The target is a low molecular weight phosphatase family protein.

Target sequence: MKKKINVLFVCIANSCRSQMAEALFNELASNYAVDATAASAGTVPADDVNPSALKVLKELNIDHHSDPKILSDEMMSEADVIISMGCMASDFCPVTFIPKTQDWRINDPVSHPIEKFREVRDVIKEKVDILLQELSKSEK

Starting nanobody, numbered sequentially along the chain: EVQLVESGGGLVQPGRSLTLSCAASGFAVSTYIMGWYRQAPGKQRELVAAIRRQSTYYADSVKGRFTISRDNAKNSIYLQMNSLRPEDTALYYCAALDRREQKRYWGQGTQVTVSS

Predicted complex (target, then binder):
């Protein structure tokens, strides 16, 4: 039996960008011919998911129920694809030297109005769709 | 036995400076990711600054005003807060992150109040 493709989204706090990416990926994955799932983690995690991130996900009828998690070596080892939201230039982001890592460089919406969260959500959604299309093709 | 004890909080006027200290016991501060978080009334606790080896991280709201540092000999970390603003008013927590055991340790917090 073929194992699920595991995607890992990483940022510093795991409270906004990587949480939105996880939620959008898992919501959209059923639209593609690939068995894939996502998780997310942070190198210095926040206490909770950002409320504005949850709000803009709910606008798309996504009820996200995940907490910020500390990034572990086991998570990185088990992932088939690792996506950084923009932390790869930092010593806090150990995924920099892992060949299966991509850097999406998503703008941080924290400390901005809700409209910025919507913009970032929509950028992430577009990148998730592209990733799922790519994974569907390489599935063979 | 991991303990973190913050000190140095207080009431200060806008534009002034304050230094927070966090003394650690039960582990060496050089071996963990160390950080400062803050929780303002009615808001979630947010990451303010972190230090790992010689690399530092700062939230955008404090860049250029706050400096995190570490003293391995005293097993302590510090937060130098300059140009303080009323919106910096919060309970400030020291934290230590053990990536290996996936644990985060908190201090009790020290109150910083910035008000005329």
């Amino acid at each position: 039996m073929k194992k699920k493709i595991n995607v890992l989204f990483v940022c510093i706090a795991n409270s906004c960008r990587s949480q939105m990416a996880e939620a959008l990926f898992n919501e959209l994955a059923s639209n593609y011919a690939v068995d894939a799932t996502a998780a997310s983690a942070g190198t210095v995690p926040a206490d909770d998911v950002n409320p504005s991130a949850l709000k803009v996900l709910k606008e798309l009828n996504i009820d996200h129920h995940s907490d910020p998690k500390i990034l572990s070596d086991e998570m990185m080892s088990e992932a088939d694809v690792i996506i950084s939201m923009g932390c790869m230039a930092s010593d806090f982001c150990p995924v920099t030297f892992i060949p299966k890592t991509q850097d999406w460089r998503i703008n941080d919406p924290v400390s901005h109005p809700i409209e910025k969260f919507r913009e970032v959500r929509d950028v992430i959604k577009e990148k998730v769709d592209i990733l799922l299309q790519e994974l569907s093709k390489s599935e063979k | 036995e991991v303990q973190l004890v913050e000190s140095g909080g207080g009431l200060v006027q806008p534009g002034r400076s304050l230094t927070l200290s966090c003394a650690a016991s039960g582990f060496a501060v050089s071996t963990y990711i160390m950080g400062w978080y803050r929780q303002a009334p009615g808001k979630q606790r947010e990451l303010v600054a972190a230090i790992r080896r010689q690399s530092t991280y700062y939230a955008d709201s404090v860049k250029g005003r706050f400096t995190i540092s570490r003293d391995n000999a005293k097993n302590s970390i510090y937060l130098q807060m300059n140009s303080l603003r009323p919106e910096d008013t919060a309970l400030y927590y020291c934290a230590a992150l053990d990536r290996r055991e996936q644990k985060r340790y908190w201090g009790q917090g020290t109150q910083v109040t910035v008000s005329s």

All structures and outcomes here come from comparing computed models of the complex, and none has been measured.

The first mutant changes the binder's Ile33 to Asn in CDR1 and Arg104 to Tyr in CDR3. The binder bearing this pair is predicted to fall far short of the starting design, which remains the incumbent. Ile33 rests against the target's Phe92, while Arg104 forms a salt bridge with target Asp47 and hydrogen bonds to the backbone of Pro45 and Ala46. The mutant cannot be placed reliably on the target. Asparagine is a poor partner for an aromatic ring and tyrosine lacks a positive charge, so either replacement could be responsible.

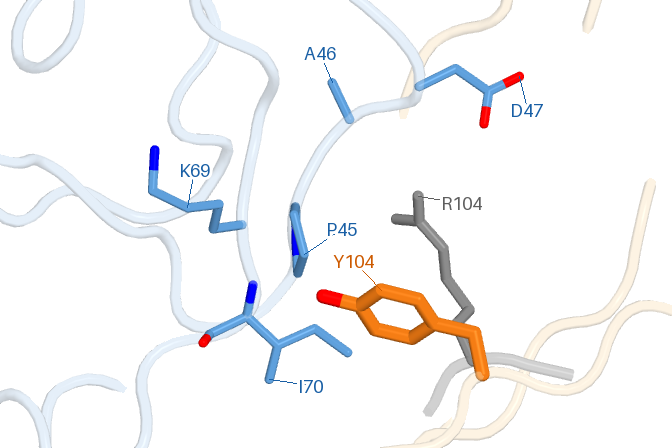
Arg104 to Tyr, overlaid on the starting pose, with the old side chain gray, the new one orange and target residues, including Pro45, Ala46 and Asp47, blue. The close-ups each come from a single predicted structure, whose polar contacts are dashed; the text follows the consensus of the predictions, so the two can differ.

The next mutant combines Ile33 to Phe with Tyr57 to Met in CDR2. By prediction, it should bind less tightly than the incumbent. Both original side chains touch the target's Phe92, and Tyr57 also reaches target Ile12. The new contacts are uncertain. A ring at position 33 may crowd Phe92, or methionine may cover this nonpolar patch less well than a flat tyrosine.

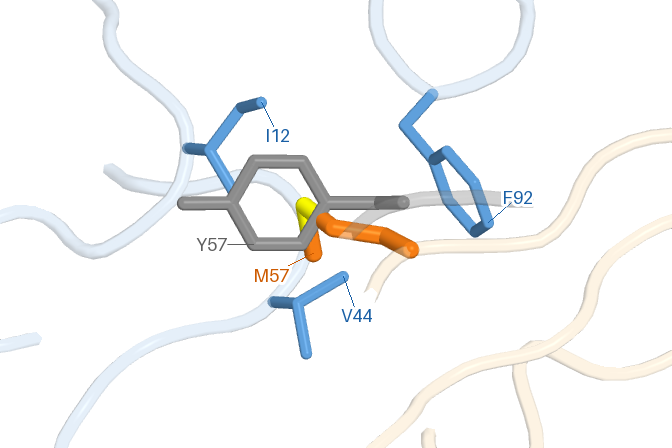
Tyr57 to Met beside the target's Ile12, Val44 and Phe92.

For Arg52 to Phe, a single replacement in CDR2, predicted binding is lower than the incumbent's. Arg52 lies against the target's Phe92 and donates a hydrogen bond to the backbone of target Asp91. Phenylalanine cannot make that bond, which may matter in this sequence background, although the model gives no dependable arrangement in which to check.

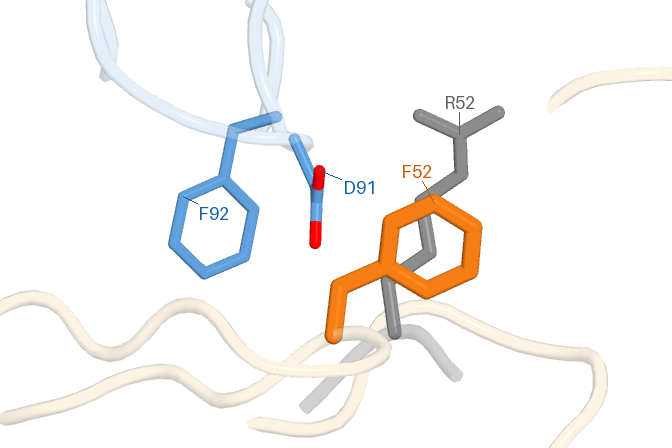
Arg52 to Phe beside the target's Asp91 and Phe92.

Arg53 to Leu in CDR2, together with Leu97 to Val in CDR3, brings a decline in computed affinity. Arg53 only grazes the target's Asp91, whereas Leu97 sits on target Val44 and Pro45. How the mutant docks is unresolved. The shorter valine may fail to reach this nonpolar surface, but the removal of a positive charge near Asp91 could also contribute.

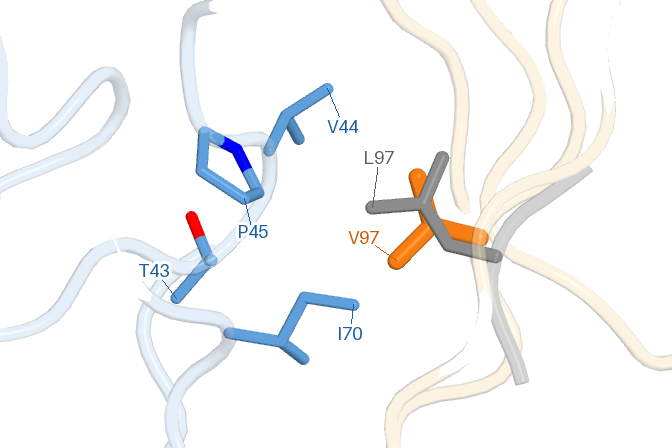
Leu97 to Val with the target's Thr43, Val44, Pro45 and Ile70.

When the replacement is Leu97 to Ile alone, modelled binding is stronger than that of the incumbent. Isoleucine keeps the contact with the target's Val44 and trades Pro45 for Ile70, while the binder's Arg104 also stops pressing on Pro45. Leucine and isoleucine have the same size and similar hydrophobicity, so the gain probably comes from shape, with a branch nearer the backbone fitting this surface better. The mutant becomes the incumbent.

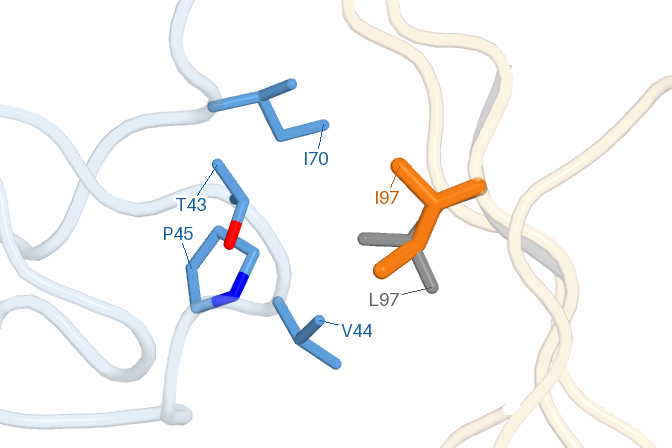
Leu97 to Ile with the target's Thr43, Val44, Pro45 and Ile70.

Arg99 to Ala, in CDR3, appears highly detrimental to predicted binding. In the incumbent, Arg99 forms a salt bridge with the target's Asp73 and lies along Leu71 and Pro94. Arginine suits such a mixed site because it carries a charged tip on a long aliphatic stem. Alanine offers neither charge nor reach, which plausibly explains why no convincing complex emerges.

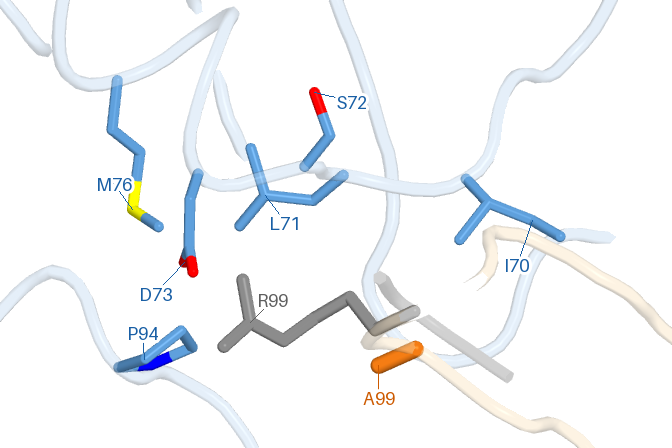
Arg99 to Ala among target residues including Leu71, Asp73 and Pro94.

The binder bearing Arg52 to Phe and Ile97 to Val is predicted to underperform the incumbent by a wide margin. It gives up the arginine that bonds to the backbone of target Asp91 and shortens the side chain that spans target Val44 and Ile70. Its own contacts cannot be assigned with confidence. Valine at 97 has now featured in two unfavorable mutants, but always with another replacement, so its share is unknown.

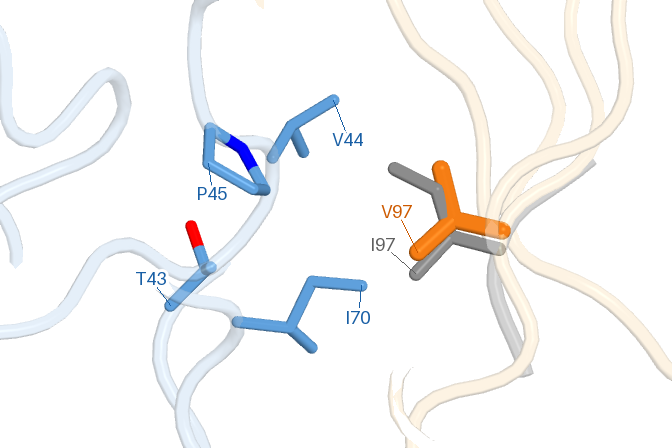
Ile97 to Val with the target's Thr43, Val44, Pro45 and Ile70.

Another mutant pairs Arg52 to Phe with Glu101 to Lys in CDR3. According to the model, it should bind more tightly than the incumbent. Phe52 lies against the target's Asp91 and Phe92, and although the arginine's hydrogen bond is gone, the backbones of binder Gln54 and Ser55 now bond to Asp91. The binder's Asp60 gains a hydrogen bond to target His112, while Ile97 loses touch with target Ile70.

Neither glutamate nor lysine at 101 makes a lasting contact, though the charge reversal might suit a target site rich in aspartates. Phe52 was unfavorable on the starting design and again alongside Val97, so its effect may depend on context, or Lys101 may supply the gain. Both replacements pass into the new incumbent.

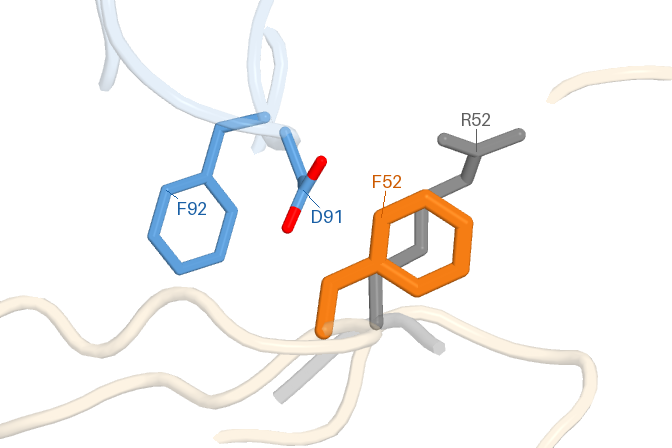
Arg52 to Phe, shown with the target's Asp91 and Phe92.

For Ile97 to Phe, computed binding is much lower. Ile97 sits against the target's Val44, and with a ring in its place the binder finds no well-defined position. Phenylalanine is amply hydrophobic, so the likely difficulty is bulk. Together with the difference between leucine and isoleucine, this suggests a site that selects closely for shape.

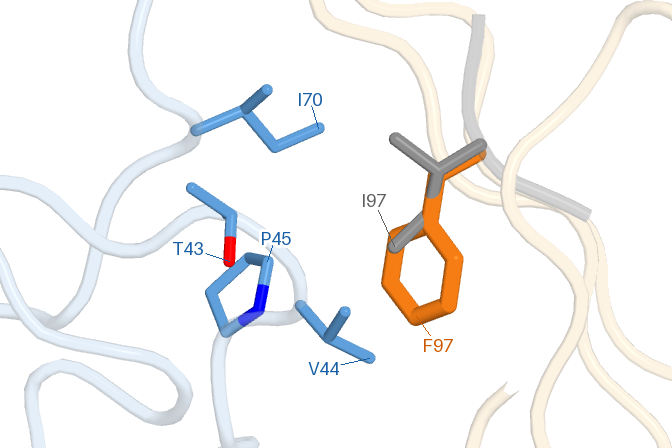
Ile97 to Phe with the target's Thr43, Val44, Pro45 and Ile70.

Tyr57 to Met with Arg104 to Leu gives a steep decline from the incumbent in predicted affinity. Met57 keeps the tyrosine's contacts with target Ile12 and Phe92 and adds Val44. Leu104 merely brushes target Pro45 and Ile70, forfeiting the salt bridge to Asp47 and the hydrogen bond to the Pro45 backbone. Binder Ile97 regains Ile70, but Phe52, Arg53 and Gln54 lose contacts with target Asp91. The polar losses at 104 are a plausible cause, though they cannot be separated from the changes in CDR2.

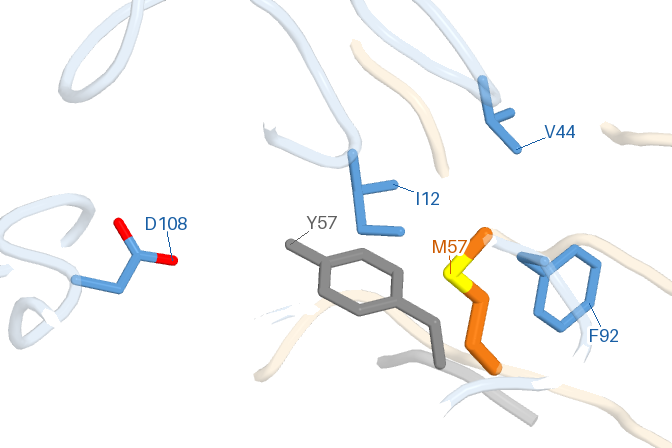
Tyr57 to Met with the target's Ile12, Val44, Phe92 and Asp108.

With Arg104 to Ile as the sole replacement, modelled binding is far weaker than the incumbent's. Isoleucine does meet the target, at Pro45 and Ile70, and binder Ile97 and Arg99 also gain contact with Ile70. However, the salt bridge to Asp47 and the bond to the Pro45 backbone disappear, as do the contacts of binder Asp60 with target His112 and binder Gln102 with Ile70. Added nonpolar contact seems unable to repay the loss of a group that satisfies both a carboxylate and a backbone carbonyl.

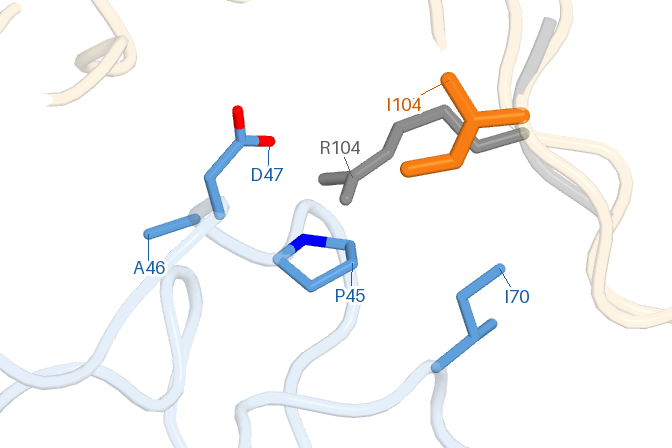
Arg104 to Ile with the target's Pro45, Ala46, Asp47 and Ile70.

Thr56 to Met, in CDR2, appears inconsequential for predicted binding. Either side chain only skims the target's Phe92. Although both of its neighbors in the chain engage the target, position 56 seems peripheral enough to accept a longer, less polar residue. The incumbent keeps its threonine.

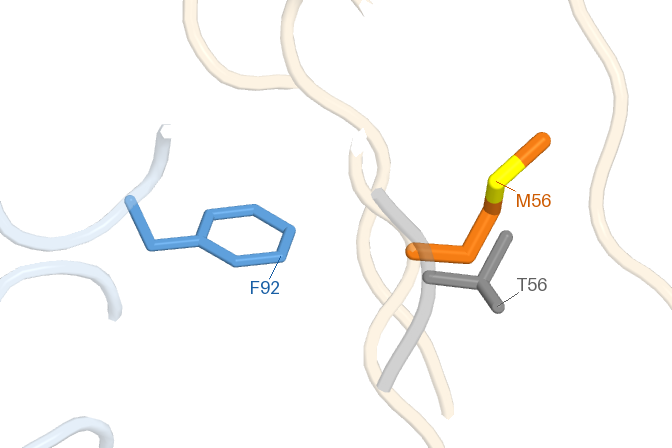
Thr56 to Met near the target's Phe92.

The binder bearing Ala50 to Leu, also in CDR2, is predicted to perform far worse than the incumbent. The alanine's methyl group touches both Val44 and Phe92 of the target, and the leucine mutant yields no trustworthy docking geometry. When so short a side chain already reaches two target residues, there is probably little spare room, and a larger one may hold the surfaces apart.

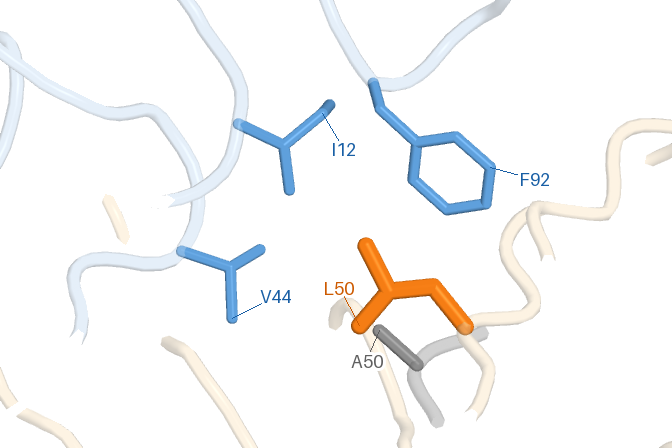
Ala50 to Leu with the target's Ile12, Val44 and Phe92.

In CDR1, Thr31 to Asp is combined with Tyr32 to Leu. This mutant is expected to bind more tightly than the incumbent. Neither position has a persistent contact with the target before or after, so direct contacts do not explain the result. The differences lie in CDR3, where Ile97 and Arg99 gain contact with target Ile70, and Gln102 moves its hydrogen bond from the backbone of target Ile70 to that of Leu71. An indirect effect on the seating of that loop is possible, but neither replacement can be credited alone. Both are carried forward.

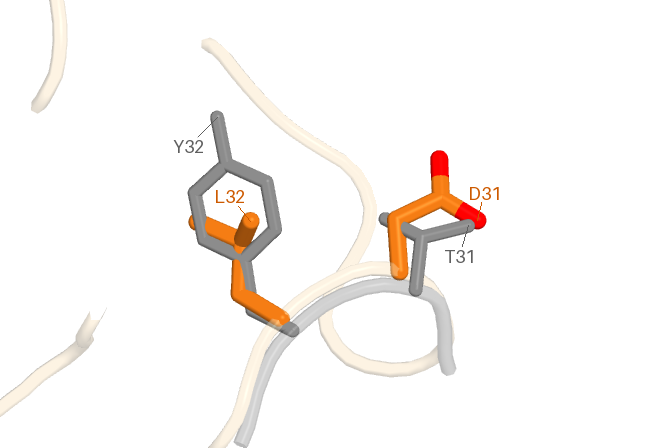
Thr31 to Asp and Tyr32 to Leu, with no target residue close enough to be drawn.

For Ser55 to Asn, in CDR2, predicted binding is much lower. Ser55 hydrogen bonds with the target's Asp91 through both side chain and backbone, and fits against Asp91 and Phe92. Asparagine still touches Asp91 and bonds to its backbone, but loses the other interactions. Binder Phe52, Arg53 and Gln54 also lose their contacts with Asp91. The replacement remains polar, so its greater size probably unsettles a closely fitted turn. New hydrogen bonds from binder Gln102 and Arg104 to the target backbone, at Ile70 and Ala46 respectively, do not compensate.

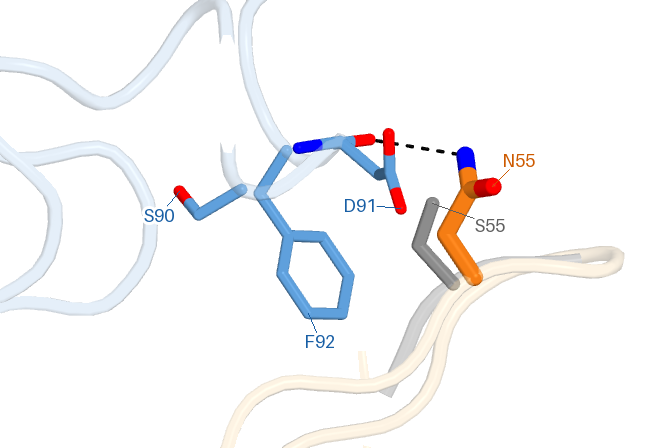
Ser55 to Asn with the target's Ser90, Asp91 and Phe92.

Phe52 to Ser with Arg53 to Gly marks a decline from the incumbent in computed affinity. Both original side chains lean on the target's Asp91. Ser52 retains contact only with target Phe92, and Gly53 scarcely reaches Asp91. Elsewhere, binder Ile33 loses target Val44, and Gln102 returns its hydrogen bond from the backbone of target Leu71 to that of Ile70. Thinner packing around Asp91 and the flexibility of glycine are both plausible causes, and the incumbent stands.

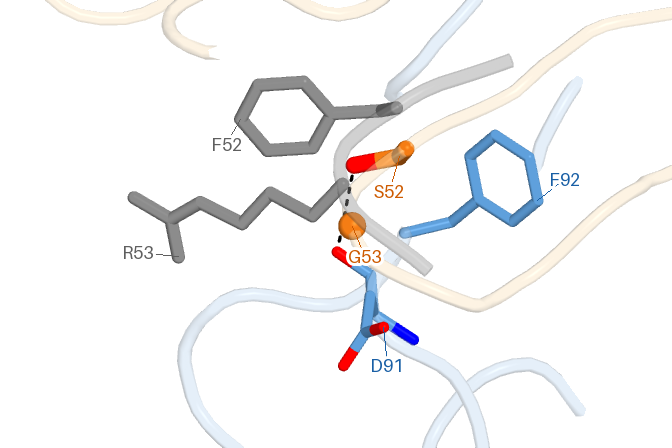
Phe52 to Ser and Arg53 to Gly with the target's Asp91 and Phe92.

The best design overall therefore carries Thr31 to Asp, Tyr32 to Leu, Arg52 to Phe, Leu97 to Ile and Glu101 to Lys. It is predicted to bind far better than the starting nanobody, and its interface is modelled with confidence.

Final sequence: EVQLVESGGGLVQPGRSLTLSCAASGFAVSDLIMGWYRQAPGKQRELVAAIFRQSTYYADSVKGRFTISRDNAKNSIYLQMNSLRPEDTALYYCAAIDRRKQKRYWGQGTQVTVSS

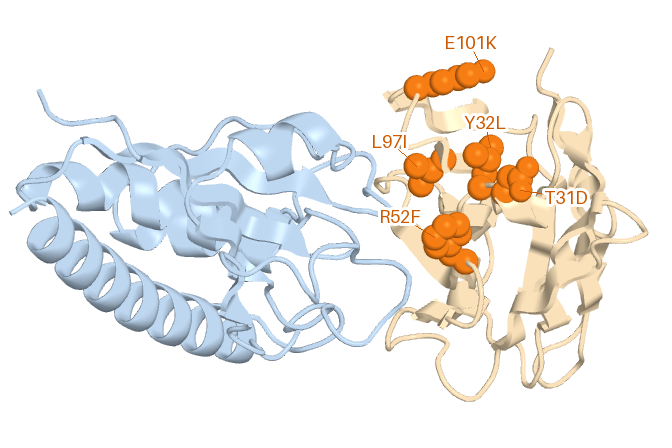
The final complex, with the target pale blue, the binder pale orange and the side chains that differ from the start as orange spheres.

Against this target, the predictions favor a closely fitted nonpolar center with polar partners for the surrounding aspartates. The binder's Ile33, Leu47, Ala50, Tyr57 and Ile97 cover the surface formed by target Ile12, Val44, Ile70 and Phe92. Position 50 does best kept small, and position 97 prefers isoleucine to leucine and strongly prefers it to phenylalanine. Ile33 and Tyr57 are worth retaining, although the evidence for them comes only from paired replacements.

Around that center, the models favor arginine at binder positions 99 and 104, paired with target Asp73 and Asp47. Framework Arg45 also pairs with Asp47, and binder Tyr37 and Gln102 bond to the target backbone, though these three are untested. Target Asp91 is best served by a small serine at binder position 55, with substantial side chains at 52 and 53. Phe52 is favored only in company with Ile97 and Lys101, Asp31 and Leu32 are supported as a pair, and position 56 tolerates methionine. The changes to avoid, on these predictions, are added bulk at 50, 55 or 97, trimming 52 and 53 together, and exchanging the arginine at 99 or 104 for a nonpolar residue.